# Nanobody variants against a bacterial putative nucleotidyltransferase

The target is a putative nucleotidyltransferase from bacteria.

Target sequence: MAEVPVEIENILRKYIARVKQRKQVSKAYLYGSYAKGSAGRWSDIDIAIISPDFSHDLFDERVFLMKEALRLDDRIEPSPFRPEDFTLDNPLVNEISSSGIEISTD

Starting nanobody, numbered sequentially rather than by an antibody scheme: EVQLLESGGGEVQPGGSLRLSCAASGFTVSDYIMSWYRQAPGKQREWVSVIFDNGRTMYAESVKGRFTISRDNAKNTLYLQMSSLRAEDTAVYYCAKADFRDYRITRVYWGQGTLVTVKP

Predicted complex (target, then binder):
């Protein structure tokens, strides 16, 4: 079972809901210090967002995701992926696979 | 009327440091999303770093911990402090201003670029 603090899970569910107003979200993963249980009060909330709607120029999607994050909680640090790019040969995906926690996108 | 002028590029040894500058005119730097990109020979232009209008920064994974984006609002100038430079950092570096409206980037203005060469 994921041991994500209730506050963090609630923030991320709201965040995903905001993103879904504009883009499909097929998967989302919490990673980094909150997923590993080593977070302090000021730690970033690292979340990977996988969407088939993201363009191949992921910078545009990073900007969109960050602008939405700033409307909710400025600790959120989003990382966008297209589904085909979410593969283990990406070092970040490898980290997410080893210690990440899937967040419901329903 | 929007102008971006990069400077500070040059040759440097591995492990060295450089600071790139981007003097902006025609707009106030702190009001916009400002970024650095780079393009290595034979490669696609890639994003390096961004500073948002509220001051939040993000970095490409390949440069995180080595590069720092900043701005000086009094000089209307964007900076990229690069340290621990590696051969793969060799590229032309571009300053960019992004217009963001309706939940998307609608236009990007580019500088002419400044060359950074990290000697083997």
């Amino acid at each position: 079972m994921a041991e994500v603090p209730v506050e963090i899970e609630n923030i991320l569910r709201k965040y995903i809901a905001r993103v879904k107003q504009r883009k499909q979200v097929s998967k989302a993963y919490l990673y980094g210090s909150y997923a590993k249980g080593s977070a302090g009060r000021w730690s970033d909330i690292d979340i990977a967002i996988i969407s088939p709607d993201f363009s191949h120029d992921l910078f545009d999607e990073r900007v969109f995701l960050m602008k939405e994050a700033l409307r909710l909680d400025d600790r959120i640090e989003p990382s966008p992926f297209r589904p085909e790019d979410f593969t283990l040969d990406n070092p970040l995906v490898n980290e997410i696979s080893s210690s990440g926690i899937e967040i419901s996108t329903d | 009327e929007v102008q971006l002028l990069e400077s500070g590029g040059g040759e440097v040894q591995p492990g060295g440091s450089l600071r790139l500058s981007c003097a902006a005119s025609g707009f106030t730097v702190s009001d916009y999303i400002m970024s650095w990109y780079r393009q290595a020979p034979g490669k696609q232009r890639e994003w390096v770093s961004v500073i948002f209008d509220n001051g939040r920064t993000m970095y490409a994974e390949s440069v995180k911990g080595r590069f720092t984006i900043s701005r000086d609002n009094a000089k209307n100038t964007l900076y990229l402090q690069m340290s621990s430079l590696r051969a793969e950092d060799t590229a032309v570096y571009y300053c960019a201003k992004a217009d963001f409206r309706d939940y998307r980037i609608t236009r990007v203005y580019w500088g002419q670029g400044t060359l950074v060469t990290v000697k083997p």

All structures here are computed, so every effect on binding is a prediction and not a measurement.

## Trial 1: tryptophan in place of Phe100, arginine in place of Ile105

Both edits fall in the binder's CDR3, where Phe100 lies against target Val63, Phe64 and Lys67, and Ile105 against target Phe59, Asp60 and Val63. The predicted effect is strongly negative, and the starting sequence remains the working design. The variant cannot be placed reliably on the target. A larger ring or a charge may fit this mostly nonpolar surface poorly, but the two edits cannot be separated.

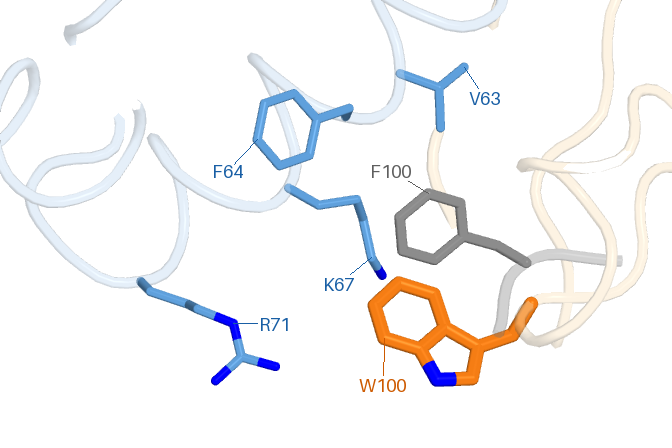
Tryptophan in place of Phe100, overlaid on the earlier pose, with the old side chain gray, the new one orange, and target Val63, Phe64, Lys67 and Arg71 blue. Throughout, dashed lines are the polar contacts of just the one model drawn; the text counts only contacts that most of the models share.

## Trial 2: tyrosine in place of Val50, isoleucine in place of Tyr103

Binder Val50 in CDR2 touches target Phe59, while Tyr103 in CDR3 rests on target Arg22 and Phe64. Together the edits have a large negative predicted effect. No dependable complex emerges. Crowding near Phe59 and loss of the ring at position 103 are both possible causes.

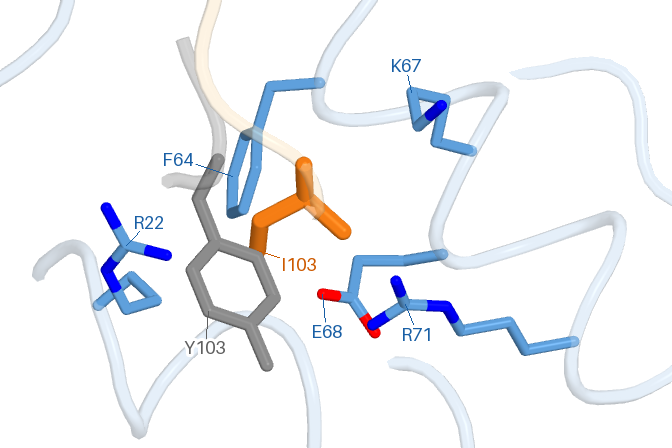
Isoleucine in place of Tyr103, with target Arg22, Phe64, Lys67, Glu68 and Arg71.

## Trial 3: glutamate in place of Phe52

The CDR2 residue Phe52 covers Val63, Met66 and Lys67 on a target helix. The predicted effect is strongly negative, and the binding orientation becomes uncertain. Although glutamate could in principle pair with Lys67, it probably cannot replace a ring that shields valine, methionine and the lysine's hydrocarbon stem.

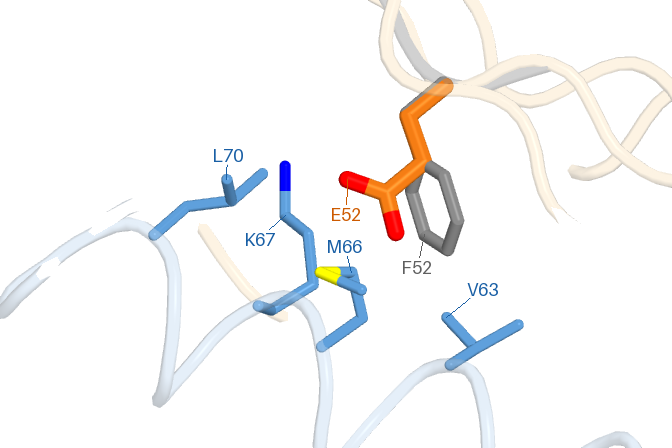
Glutamate in place of Phe52, overlaid on the earlier pose, with target Val63, Met66, Lys67 and Leu70.

## Trial 4: tyrosine in place of Phe100

This edit adds a hydroxyl to the CDR3 ring that meets target Val63, Phe64 and Lys67. The predicted effect is positive, and Tyr100 enters the working design. Tyrosine touches the same three residues, so the contacts do not explain the gain. Its polar tip may suit a partly exposed position while the ring preserves the fit.

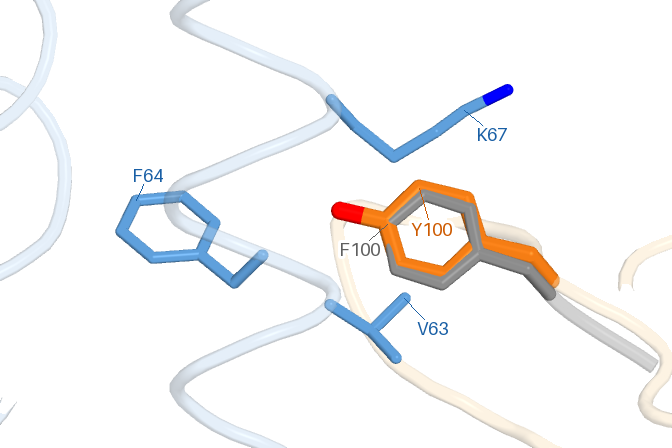
Tyrosine in place of Phe100, with target Val63, Phe64 and Lys67.

## Trial 5: glycine in place of Tyr103

In the working design, Tyr103 lies against target Arg22 and Phe64 and hydrogen-bonds to the arginine. Removing its side chain has a negative predicted effect. Glycine only grazes those two residues, and the cost likely reflects lost contact surface, the missing hydrogen bond and perhaps a looser CDR3.

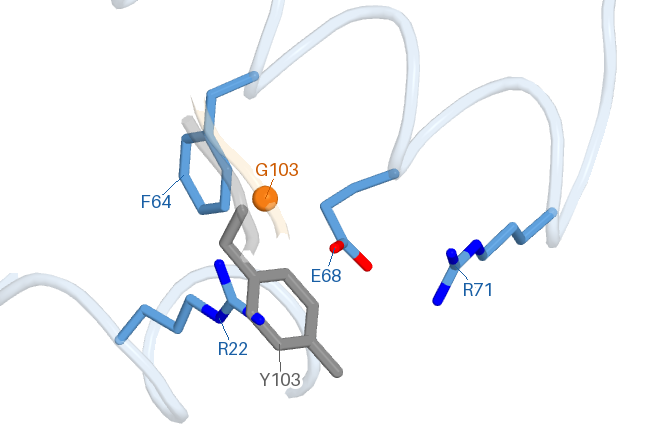
Glycine in place of Tyr103, with target Arg22, Phe64, Glu68 and Arg71.

## Trial 6: arginine in place of Ser35

Ser35, in the binder's CDR1, sits against target Phe59. The predicted effect is negative by a wide margin, with no reliable placement of the nanobody. Binder Tyr37, Trp47, Val50 and Ile105 also surround Phe59, probably leaving little room for a long, charged side chain.

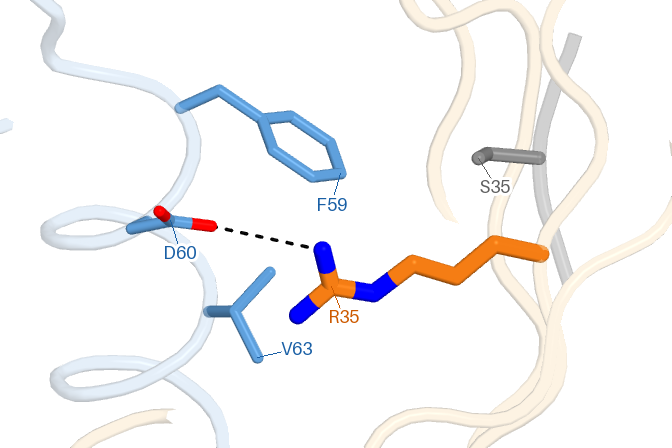
Arginine in place of Ser35, with target Phe59, Asp60 and Val63.

## Trial 7: aspartate in place of Tyr103

A short acid replaces the CDR3 ring that contacts target Phe64 and hydrogen-bonds to target Arg22. The predicted effect is negative. Asp103 still touches Arg22 and forms salt bridges with it and target Arg71, but it loses Phe64 and sits near the like charge of target Glu68. The new ion pairs apparently do not repay that repulsion and the lost aromatic contact.

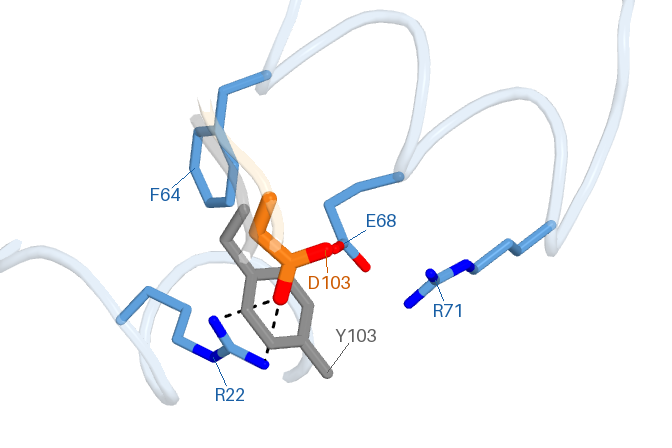
Aspartate in place of Tyr103, with target Arg22, Phe64, Glu68 and Arg71.

## Trial 8: isoleucine in place of Tyr100

Binder Tyr100 spans target Val63, Phe64 and Lys67. Isoleucine here has a strongly negative predicted effect and yields no trustworthy complex. Hydrophobicity alone seems insufficient, since a short, branched side chain lacks the reach and flat face shared by phenylalanine and tyrosine.

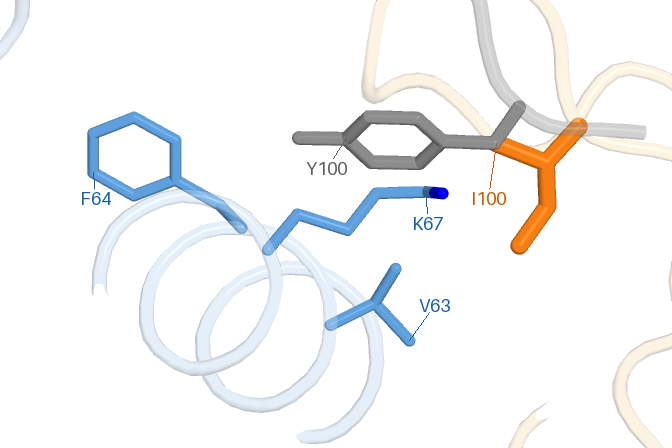
Isoleucine in place of Tyr100, with target Val63, Phe64 and Lys67.

## Trial 9: lysine in place of Arg56, leucine in place of Met58

In CDR2, Arg56 forms salt bridges with target Asp44 and Glu77 and a hydrogen bond to the backbone of target Asp74. Both it and binder Met58 touch target Met66. The pair has a positive predicted effect, and both edits are carried forward.

Lys56 gives up Asp44 but keeps the other interactions and adds close contact with target Leu70 and Glu77. Leu58 reaches target Arg62 and Glu77 as well as Met66, and the backbone of binder Ile105 gains a hydrogen bond to target Asp60. Broader packing may outweigh the lost salt bridge, although this trial cannot credit either edit alone.

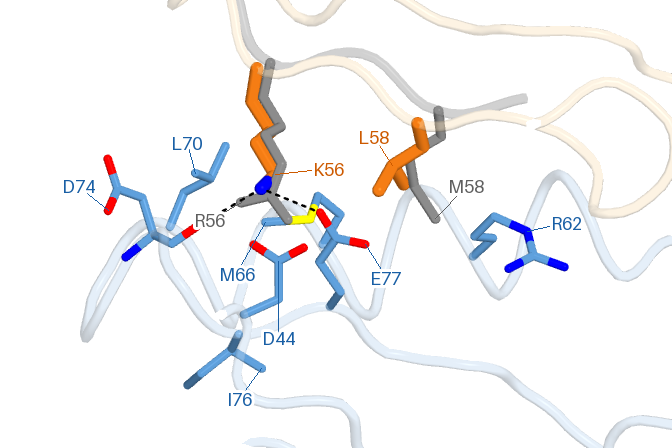
Lysine in place of Arg56 and leucine in place of Met58, with target Asp44, Arg62, Met66, Leu70, Asp74 and Glu77.

## Trial 10: alanine in place of Asn54

Asn54 in CDR2 makes only glancing contact with target Leu70. The predicted effect is positive, so Ala54 joins the working design. Alanine's own contact is just as marginal, but binder Phe52 now reaches Leu70, while the Ile105 backbone hydrogen bond to target Asp60 disappears. A small nonpolar residue may let the loop settle against the helix, which would make the benefit indirect.

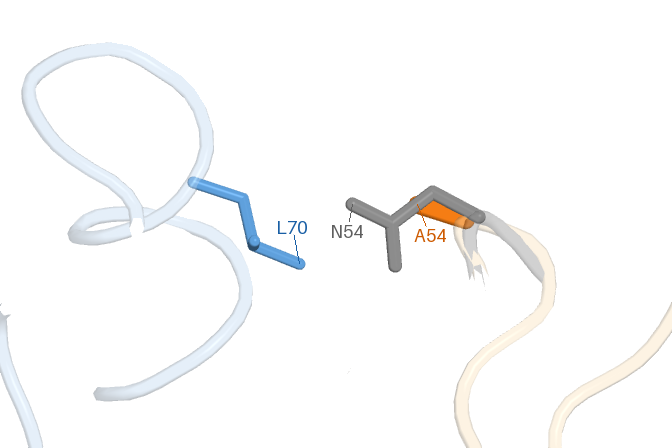
Alanine in place of Asn54, with target Leu70.

## Trial 11: methionine in place of Leu58, glycine in place of Tyr103

Binder Leu58 contacts target Arg62, Met66 and Glu77, and Tyr103 now meets target Glu68 in addition to Arg22 and Phe64. The combined predicted effect is strongly negative.

Met58 retains only Met66, and Gly103 hardly reaches the target. Although binder Ser35 gains contact with target Phe59, binder Phe52, Lys56 and Tyr100 lose their packing against target Leu70, Glu77 and Phe64, respectively. Glycine alone costs less in trial 5, which suggests that Leu58 contributes, though the working design differs between the two trials.

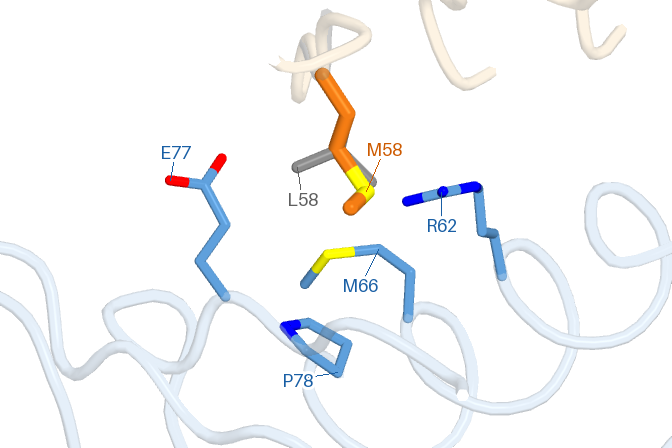
Methionine in place of Leu58, with target Arg62, Met66, Glu77 and Pro78.

## Trial 12: arginine in place of Tyr100

This edit exchanges the CDR3 ring over target Val63, Phe64 and Lys67 for a flexible cation. A large negative effect is predicted, and the model settles on no convincing arrangement. Arginine probably sacrifices the ring's fit while bringing positive charge close to Lys67.

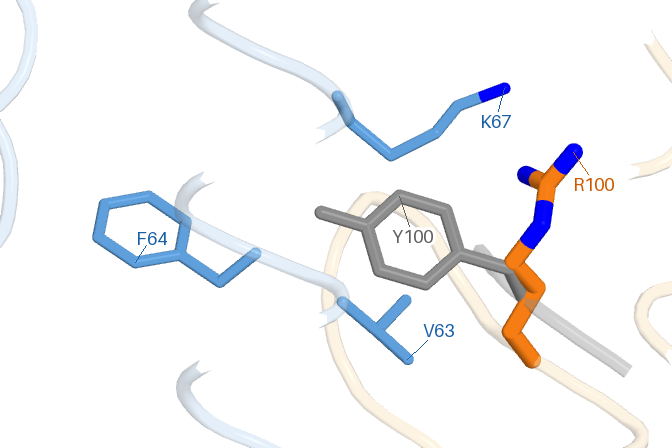
Arginine in place of Tyr100, with target Val63, Phe64 and Lys67.

## Trial 13: glutamine in place of Tyr100, isoleucine in place of Tyr103

Both CDR3 tyrosines touch target Phe64, with Tyr100 also meeting target Val63 and Lys67, and Tyr103 target Arg22 and Glu68. Replacing them has a strongly negative predicted effect. The complex is too uncertain to assign new contacts. The result agrees with the cost of removing either ring alone, but each edit's share is unknown.

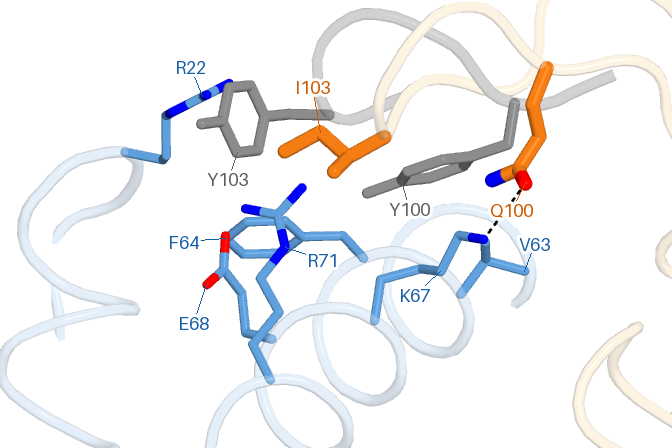
Glutamine in place of Tyr100 and isoleucine in place of Tyr103, with target Arg22, Val63, Phe64, Lys67 and Glu68.

## Trial 14: isoleucine in place of Ala98

Ala98 in CDR3 has no consistent contact with the target. The predicted effect is roughly neutral, and the working design keeps alanine. Ile98 does reach target Phe59, but that ring is already well surrounded, so further coverage may add little.

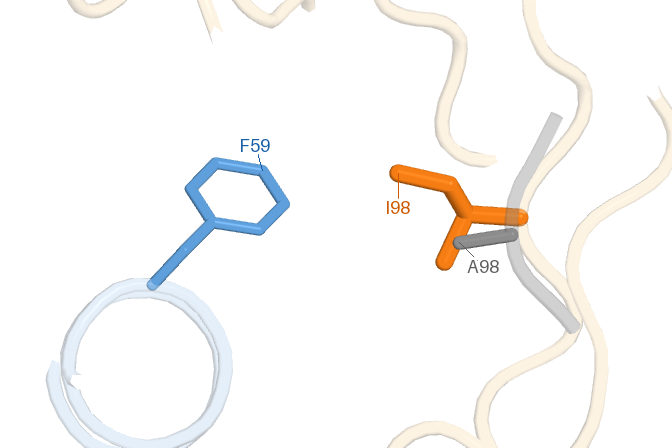
Isoleucine in place of Ala98, with target Phe59.

## Trial 15: leucine in place of Phe52, serine in place of Tyr103

Binder Phe52 lies across target Val63, Met66, Lys67 and Leu70, and Tyr103 across target Arg22, Phe64 and Glu68. For this pair, the predicted effect is strongly negative.

Leu52 keeps only Val63 and Met66, and Ser103 only the hydrogen bond to Arg22. Binder Ser35 picks up target Phe59, but Tyr100 loses target Phe64, and Lys56 loses its hydrogen bond to target Asp74 and its packing against Glu77. The smaller side chains seem to loosen the wider interface, though neither is tested alone.

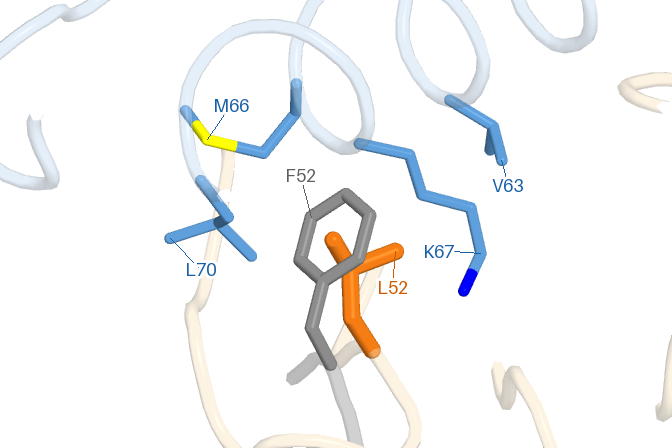
Leucine in place of Phe52, with target Val63, Met66, Lys67 and Leu70.

## Trial 16: glycine in place of Tyr103

The edit from trial 5 returns in the current working design, where Tyr103 touches target Arg22, Phe64 and Glu68 and hydrogen-bonds to Arg22. The predicted effect is again negative. Glycine merely brushes Arg22 and Phe64, so the revised CDR2 apparently does not make the ring dispensable. The penalty is smaller than in trial 11, which differs only by Met58, supporting a preference for leucine there.

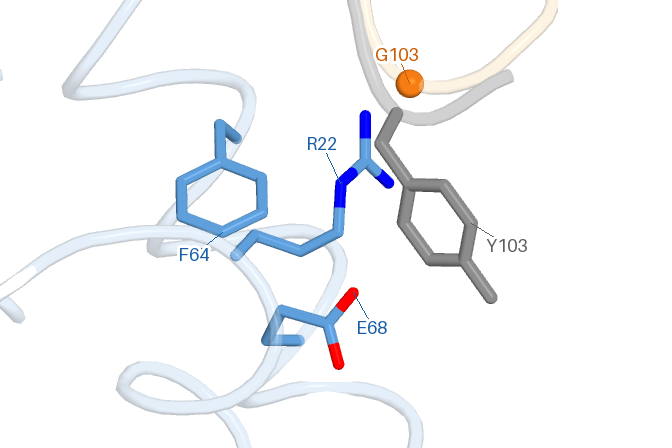
Glycine in place of Tyr103, with target Arg22, Phe64 and Glu68.

## Final design and target preferences

The best design of the series is that of trial 10, carrying Ala54, Lys56, Leu58 and Tyr100. Relative to the start, the predicted effect is strongly positive, and the interface is modelled with confidence.

Final sequence: EVQLLESGGGEVQPGGSLRLSCAASGFTVSDYIMSWYRQAPGKQREWVSVIFDAGKTLYAESVKGRFTISRDNAKNTLYLQMSSLRAEDTAVYYCAKADYRDYRITRVYWGQGTLVTVKP

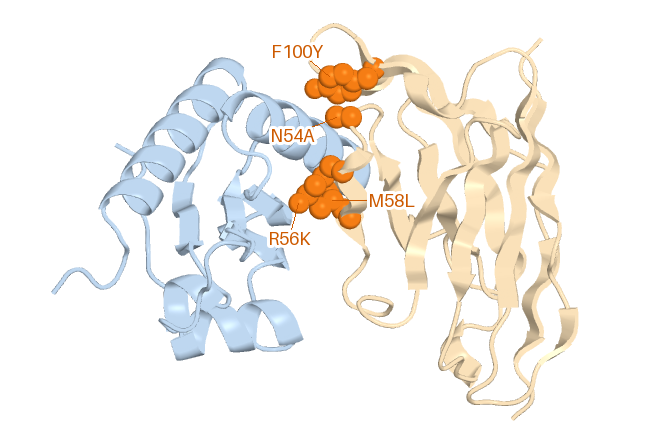
The final complex, with the target pale blue, the binder pale orange and the side chains that differ from the start as orange spheres.

The predictions favor aromatic side chains at binder positions 52, 100 and 103, covering the target's helical surface from Val63 to Leu70 and nearby Arg22. Phenylalanine suits position 52, tyrosine outranks phenylalanine at 100, and tyrosine at 103 combines packing with a hydrogen bond. Binder Tyr37, Trp47, Val50 and Ile105 supply a largely nonpolar surround for target Phe59.

In CDR2, the favored combination is a small alanine at 54, leucine at 58 against target Met66, and lysine at 56 engaging target Glu77 and the Asp74 backbone. Binder Asp53 pairs with target Lys67, although no trial varies it.

The predictions disfavor replacing any of the three rings with a small, aliphatic or charged residue, and placing arginine at position 35 beside target Phe59. An added contact or salt bridge does not by itself improve predicted binding, especially when it comes at the expense of aromatic packing.